# Tuning a nanobody against ribosomal protein uL22

The target is large ribosomal subunit protein uL22: MIKKSEMTKKAIAHGKYIRGSASKVRRVLDQIRGKSYRDALIMLEFMPYRSTDPITKVLRSAVANAEHNLGMEPSSLVISSASADNGPVMKRFRPRAQGRAFSIKKQTCHISISVESAPNQTNTEAQN

The starting nanobody, numbered sequentially rather than by an antibody scheme: QVQLQESGGGLVQAGGSLRLSCAASGSTSNIVSMGWYRQAPGKEREQVAGIYGRTRTKYADSVKGRFTISRDNDTVYLQMNSLKPEDTAVYYCAALSYNEYRPGIFEIYWGQGTQVTVSS

Every structure and every change in binding described here comes from computation, not measurement.

## 1. S33E, G35Y, L96S and I105Y

Problem: In the starting nanobody, our first reference, CDR1 residue Ser33 rests on target Phe46 and hydrogen-bonds to its backbone, while Gly35 grazes it. In CDR3, Leu96 lies against target Phe46 and Met47, and Ile105 against Gln31. What do S33E, G35Y, L96S and I105Y do together?

Solution: Predicted binding is reduced, and the variant cannot be placed reliably on the target. Adding charge and bulk around target Phe46 while removing a leucine may spoil a hydrophobic fit.

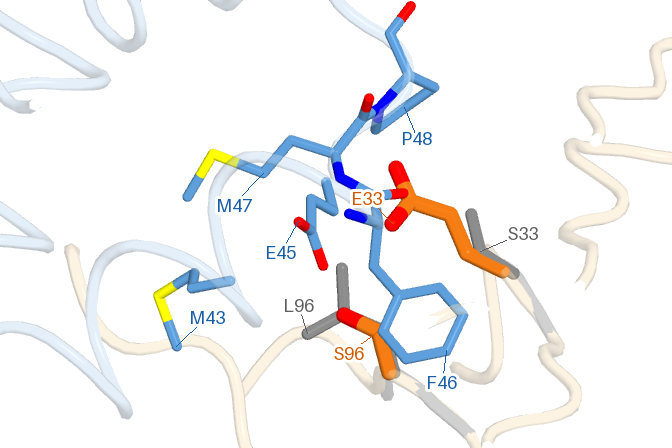
S33E and L96S overlaid on the reference pose near target Phe46 and Met47, with old side chains gray, new ones orange and target residues blue. In every panel, a dashed line is a polar contact in that particular model; the text follows the consensus of the predictions, so the two can differ.

## 2. S33L, M34W, G104H and I105H

Problem: Binder Ser33 bonds to target Phe46, which Met34 only brushes. Binder Gly104 hydrogen-bonds through its backbone to target Gln31, where Ile105 also sits. How do S33L, M34W, G104H and I105H fare?

Solution: This set reduces predicted binding. No dependable pose emerges, and with two contact regions altered at once, no single swap can be blamed.

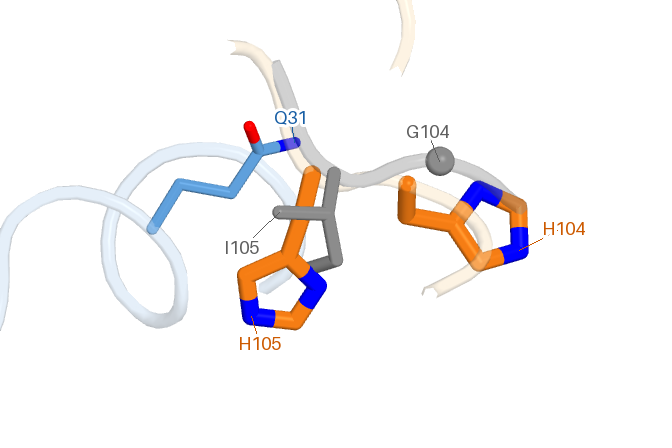
G104H and I105H overlaid on the reference pose beside target Gln31.

## 3. G35L, I105R, F106L and I108T

Problem: Binder Phe106 spans target Gln31, Met43, Met47 and Tyr49, and Ile108 covers Ile42 and Met43. Binder Gly35 and Ile105 sit by target Phe46 and Gln31, respectively. What follows from G35L, I105R, F106L and I108T?

Solution: The result is reduced predicted binding, with no clear docking position. Leu106 and Thr108 offer less nonpolar surface, which plausibly leaves the target's hydrophobic patch less well covered.

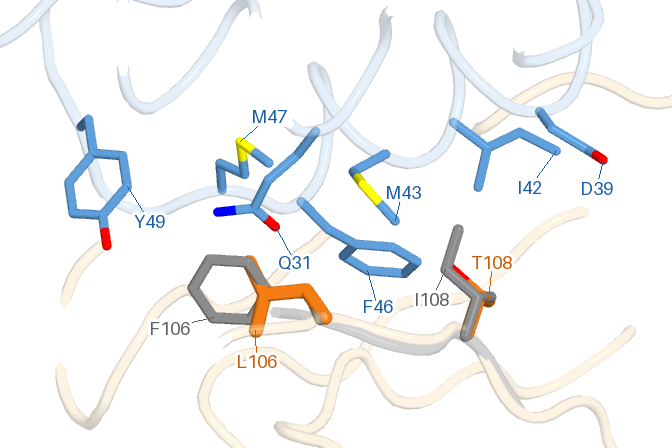
F106L and I108T overlaid on the reference pose near target Gln31, Ile42, Met43, Met47 and Tyr49.

## 4. G35Y and F106I

Problem: G35Y adds a ring where the binder skims target Phe46, and F106I removes the ring reaching target Met43, Met47 and Tyr49. How does that exchange play out?

Solution: Predicted binding is reduced, and the complex is too uncertain to read contacts from. Glycine has no side chain, so one possibility is that position 35 lacks room for tyrosine.

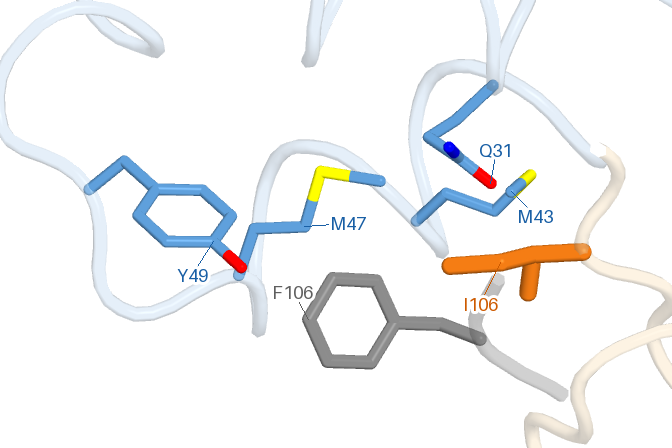
F106I among target Gln31, Met43, Met47 and Tyr49.

## 5. Y52N, G104T, I105T and F106I

Problem: Tyr52 in CDR2 leans on target Glu45 and Phe46 and hydrogen-bonds to the Glu45 backbone. Binder Gly104, Ile105 and Phe106 all engage target Gln31. What happens with Y52N, G104T, I105T and F106I?

Solution: Predicted binding is essentially unchanged, so the reference stays. Asn52 meets target Pro48, Thr105 only grazes Gln31, and Ile106 touches Gln31 and Met43 but misses Met47 and Tyr49. Positions 104 and 106 keep their backbone bonds to Gln31, and binder Tyr98 gains a hydrogen bond to target Tyr49, which may offset the lost packing.

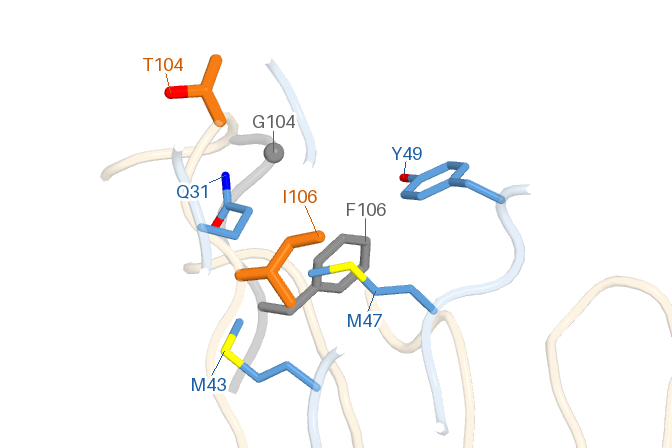
F106I and G104T with target Gln31, Met43, Met47 and Tyr49.

## 6. G104F and I108V

Problem: Binder Gly104 holds target Gln31 through its backbone, while Ile108 lies on the helical target residues Ile42 and Met43. What is the effect of G104F with I108V?

Solution: The pair reduces predicted binding and leaves the pose unresolved. The shorter valine may reach the helix less well, or the loop may struggle to accommodate phenylalanine.

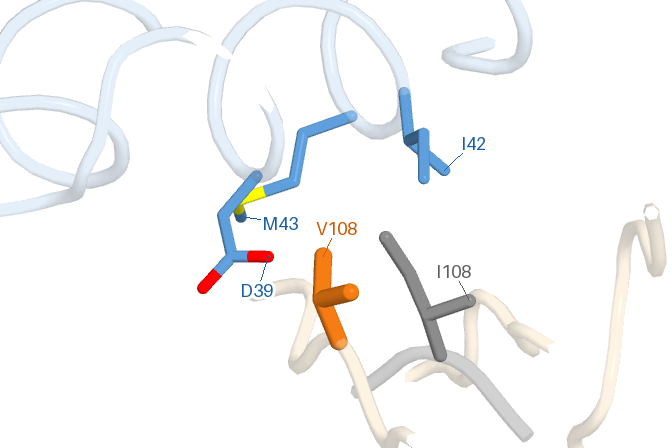
I108V near target Asp39, Ile42 and Met43.

## 7. A94G and I108Y

Problem: Ala94, at the base of CDR3, touches target Phe46, and Ile108 contacts target Ile42 and Met43. How does the interface respond to A94G and I108Y?

Solution: Binding is predicted to be reduced, and no trustworthy arrangement is found. Glycine removes a methyl group and loosens the backbone, while tyrosine adds a bulky ring; either could disturb the fit.

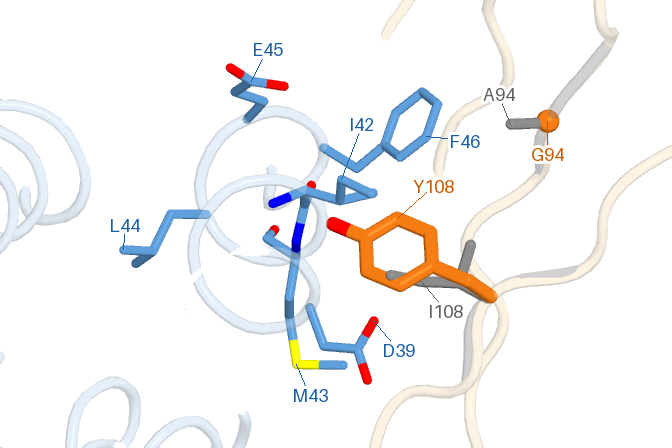
I108Y and A94G overlaid on the reference pose near target Ile42, Met43 and Phe46.

## 8. S33T, Y52L, L96F and F106Y

Problem: Binder Ser33, Tyr52 and Leu96 surround target Phe46, and Phe106 lies across target Met43 and Met47. Where do S33T, Y52L, L96F and F106Y lead?

Solution: They lead to reduced predicted binding, without a reliable pose. Leucine lacks tyrosine's hydrogen-bonding hydroxyl, and the other swaps all add bulk to what may already be a snug site.

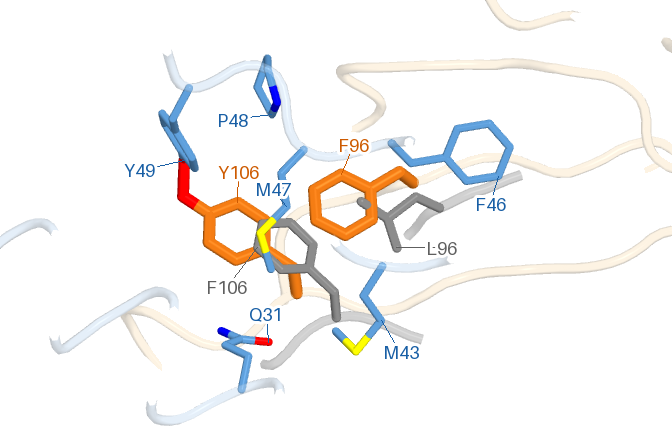
F106Y and L96F near target Gln31, Met43, Phe46, Met47 and Tyr49.

## 9. Y98W and I105M

Problem: In CDR3, Tyr98 has no lasting contact with the target, while Ile105 rests against target Gln31. What comes of Y98W and I105M?

Solution: Predicted binding is improved, and this variant becomes the reference. Trp98 lightly touches target Tyr49, and Met105 keeps the contact with Gln31. A broader ring at the interface edge or a more flexible chain beside Gln31 could help, but their contributions cannot be separated here.

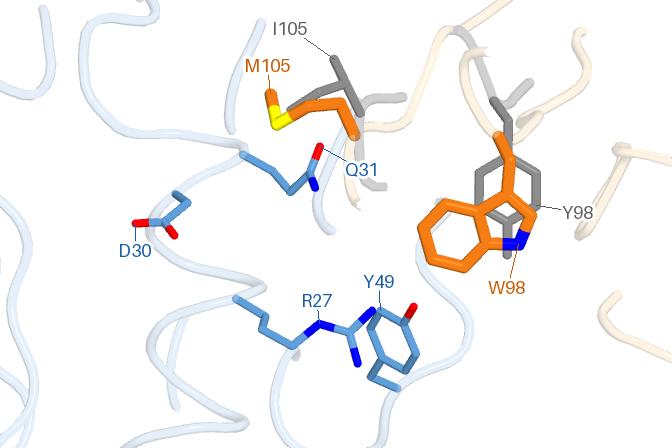
I105M and Y98W with target Arg27, Asp30, Gln31 and Tyr49.

## 10. R56V, K58Y, A94L and M105S

Problem: In the new reference, CDR2 residue Arg56 hydrogen-bonds to the backbone of target Pro48, while Lys58 has no steady partner. Binder Ala94 touches target Phe46, and Met105 touches Gln31. What do R56V, K58Y, A94L and M105S bring?

Solution: Predicted binding is greatly reduced, and the variant's placement is uncertain. Valine cannot make arginine's side-chain hydrogen bond and serine offers little packing, though any of the four swaps might contribute.

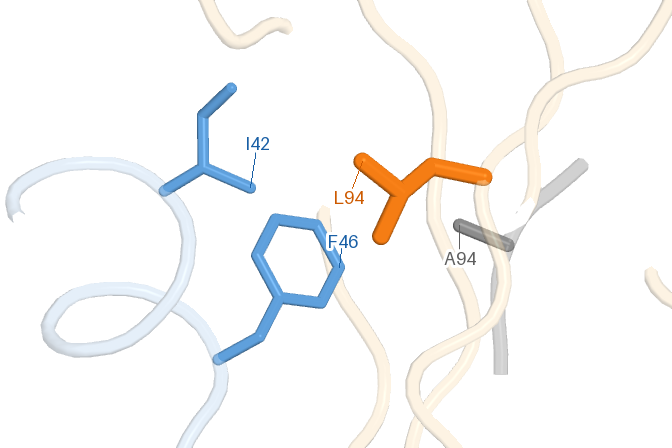
A94L beside target Ile42 and Phe46.

## 11. G35I and R56Q

Problem: G35I puts a branched side chain where the binder just reaches target Phe46. R56Q shortens and neutralizes the residue bonded to target Pro48. How does this pair do?

Solution: It sharply reduces predicted binding, leaving no credible pose. Every variant that enlarges Gly35 has lost ground, which suggests crowding, although losing Arg56 is also a plausible cause.

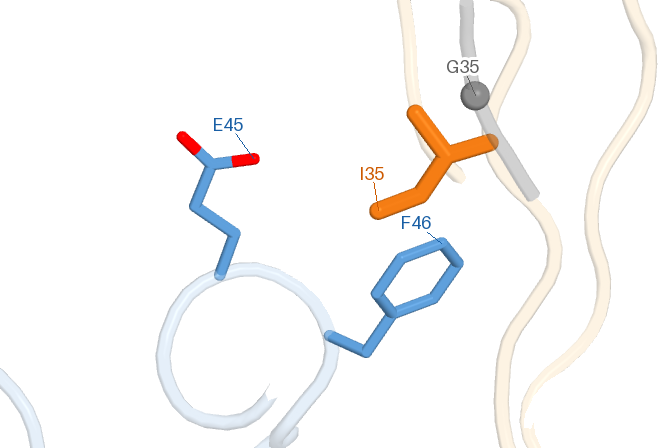
G35I next to target Glu45 and Phe46.

## 12. M34L

Problem: Met34 in CDR1 makes only glancing contact with target Phe46. What does M34L do alone?

Solution: This single swap improves predicted binding and joins Trp98 and Met105 in the reference. Leu34 still only brushes Phe46, and binder Gln47 loses its contact with target Glu45, so the contacts do not explain the gain. Position 34 usually points into the nanobody core, where leucine might support CDR1 better.

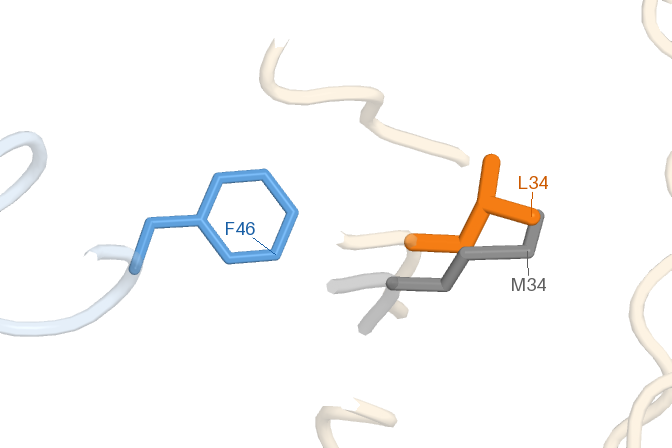
M34L beside target Phe46.

## 13. L34M and W98R

Problem: Binder Leu34 and Trp98 lightly touch target Phe46 and Tyr49, respectively. What if L34M restores the methionine while W98R replaces the ring with a charged chain?

Solution: Predicted binding is strongly reduced. Met34 still grazes Phe46, but Arg98 finds no stable partner. Binder Gln47 regains target Glu45, while Phe106 loses target Met43. The drop seems larger than undoing M34L would explain, hinting that Trp98 helps position CDR3.

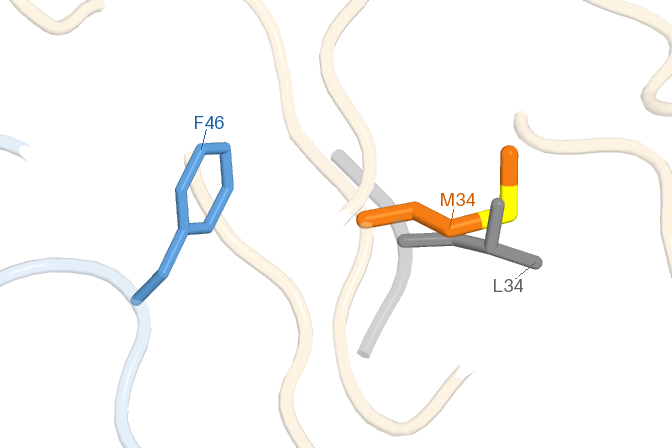
L34M beside target Phe46.

## 14. S33Q, A94L, A95S and I108L

Problem: Binder Ser33, Ala94 and, faintly, Ala95 contact target Phe46. In this reference Ile108 reaches it too, along with target Ile42 and Met43. How do S33Q, A94L, A95S and I108L perform?

Solution: Together they reduce predicted binding. Gln33 and Leu94 keep their predecessors' contacts, but Ser95 and Leu108 lose Phe46. Binder Tyr52 loses its bond to target Glu45 and its contact with Met47, and Phe106 trades target Met43 for Pro48. The altered shapes may nudge the whole interface out of register.

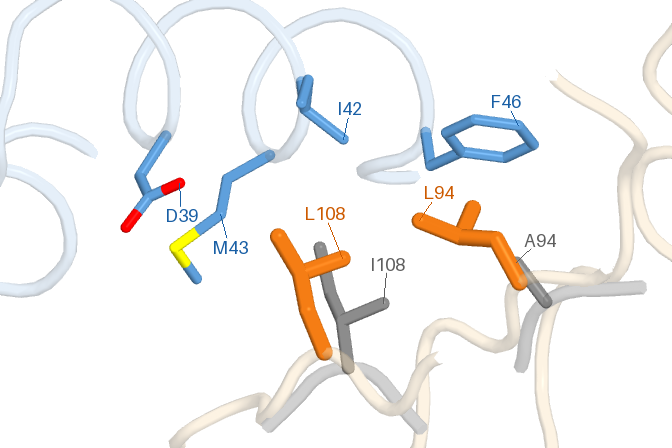
I108L and A94L with target Asp39, Ile42, Met43 and Phe46.

## 15. K58L

Problem: Lys58 in CDR2 now just reaches target Glu45. What happens when K58L removes its charge?

Solution: Predicted binding is greatly reduced. Leu58 makes no lasting target contact, and binder Ile108 slips off target Phe46. Lysine's attraction to the negatively charged Glu45 may matter more than their slight contact suggests, since charges act at a distance.

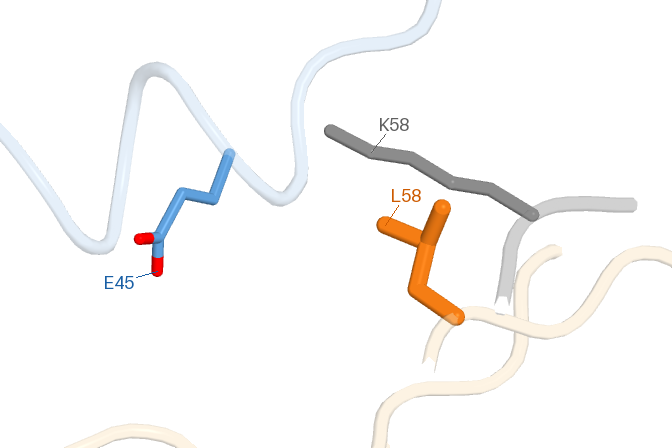
K58L near target Glu45.

## 16. G53S, A95V, N99S and G104H

Problem: Gly53 in CDR2 and Asn99 in CDR3 have no steady target partners. Binder Ala95 skims target Phe46, and the Gly104 backbone bonds to target Gln31. What results from G53S, A95V, N99S and G104H?

Solution: Predicted binding is improved, and all four swaps enter the reference. Neither serine holds a target contact, Val95 still skims Phe46, and His104 keeps the backbone bond, so direct contacts offer no explanation. Replacing two glycines might stiffen the loops, but G104H also appears in the unsuccessful second variant, and no swap can take sole credit.

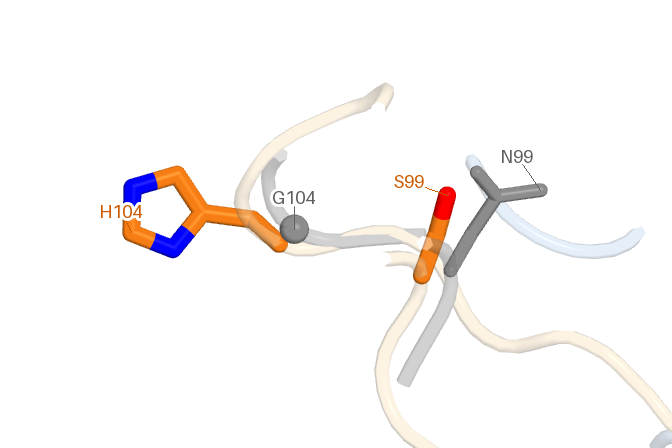
G104H and N99S, with no target residue near enough to be drawn.

## What uL22 wants from a binder

The best design carries M34L, G53S, A95V, Y98W, N99S, G104H and I105M. Its predicted binding is greatly improved over the start, although confidence in the modelled interface is only moderate.

Its sequence is: QVQLQESGGGLVQAGGSLRLSCAASGSTSNIVSLGWYRQAPGKEREQVAGIYSRTRTKYADSVKGRFTISRDNDTVYLQMNSLKPEDTAVYYCAVLSWSEYRPHMFEIYWGQGTQVTVSS

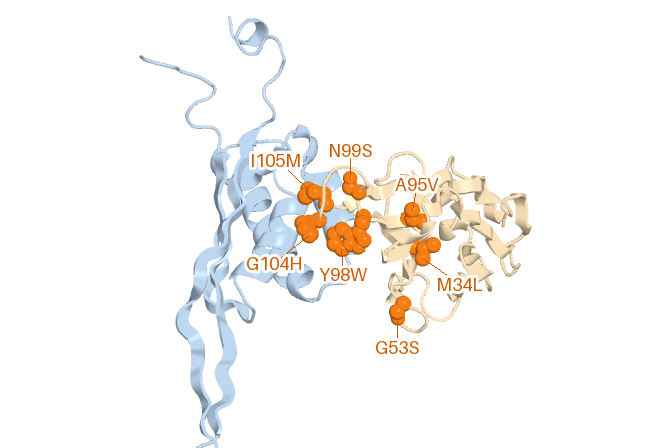
The whole final complex, with the target pale blue, the binder pale orange and side chains that differ from the start as orange spheres.

The predictions favor a binder that covers the target's hydrophobic patch of Ile42, Met43, Phe46 and Met47. Phe46 is the centerpiece, enclosed by the binder's small Ser33 and Ala94, aromatic Tyr37 and Tyr52, and aliphatic Leu96 and Ile108. Binder Trp110 covers target Ile42, and Phe106 spans both methionines and Tyr49. Position 106 appears to suit a hydrophobic side chain, with isoleucine tolerated in one combination.

Polar contacts frame this patch. Binder Ser33 and Tyr52 hydrogen-bond to the target backbone, and framework Glu44 forms a salt bridge with target Arg38 in the final model. Binder positions 104 and 106 hold target Gln31 through their backbones, which allows some side-chain variety.

The predicted gains come from the edges and supporting positions of the interface, favoring leucine at binder position 34 and, as a pair, tryptophan at 98 with methionine at 105. The predictions also favor keeping Lys58, whose replacement by leucine is costly on its own. More tentatively, since these swaps always come with others, they argue against enlarging Gly35 or replacing Ser33, Arg56, Ala94, Leu96 or Ile108.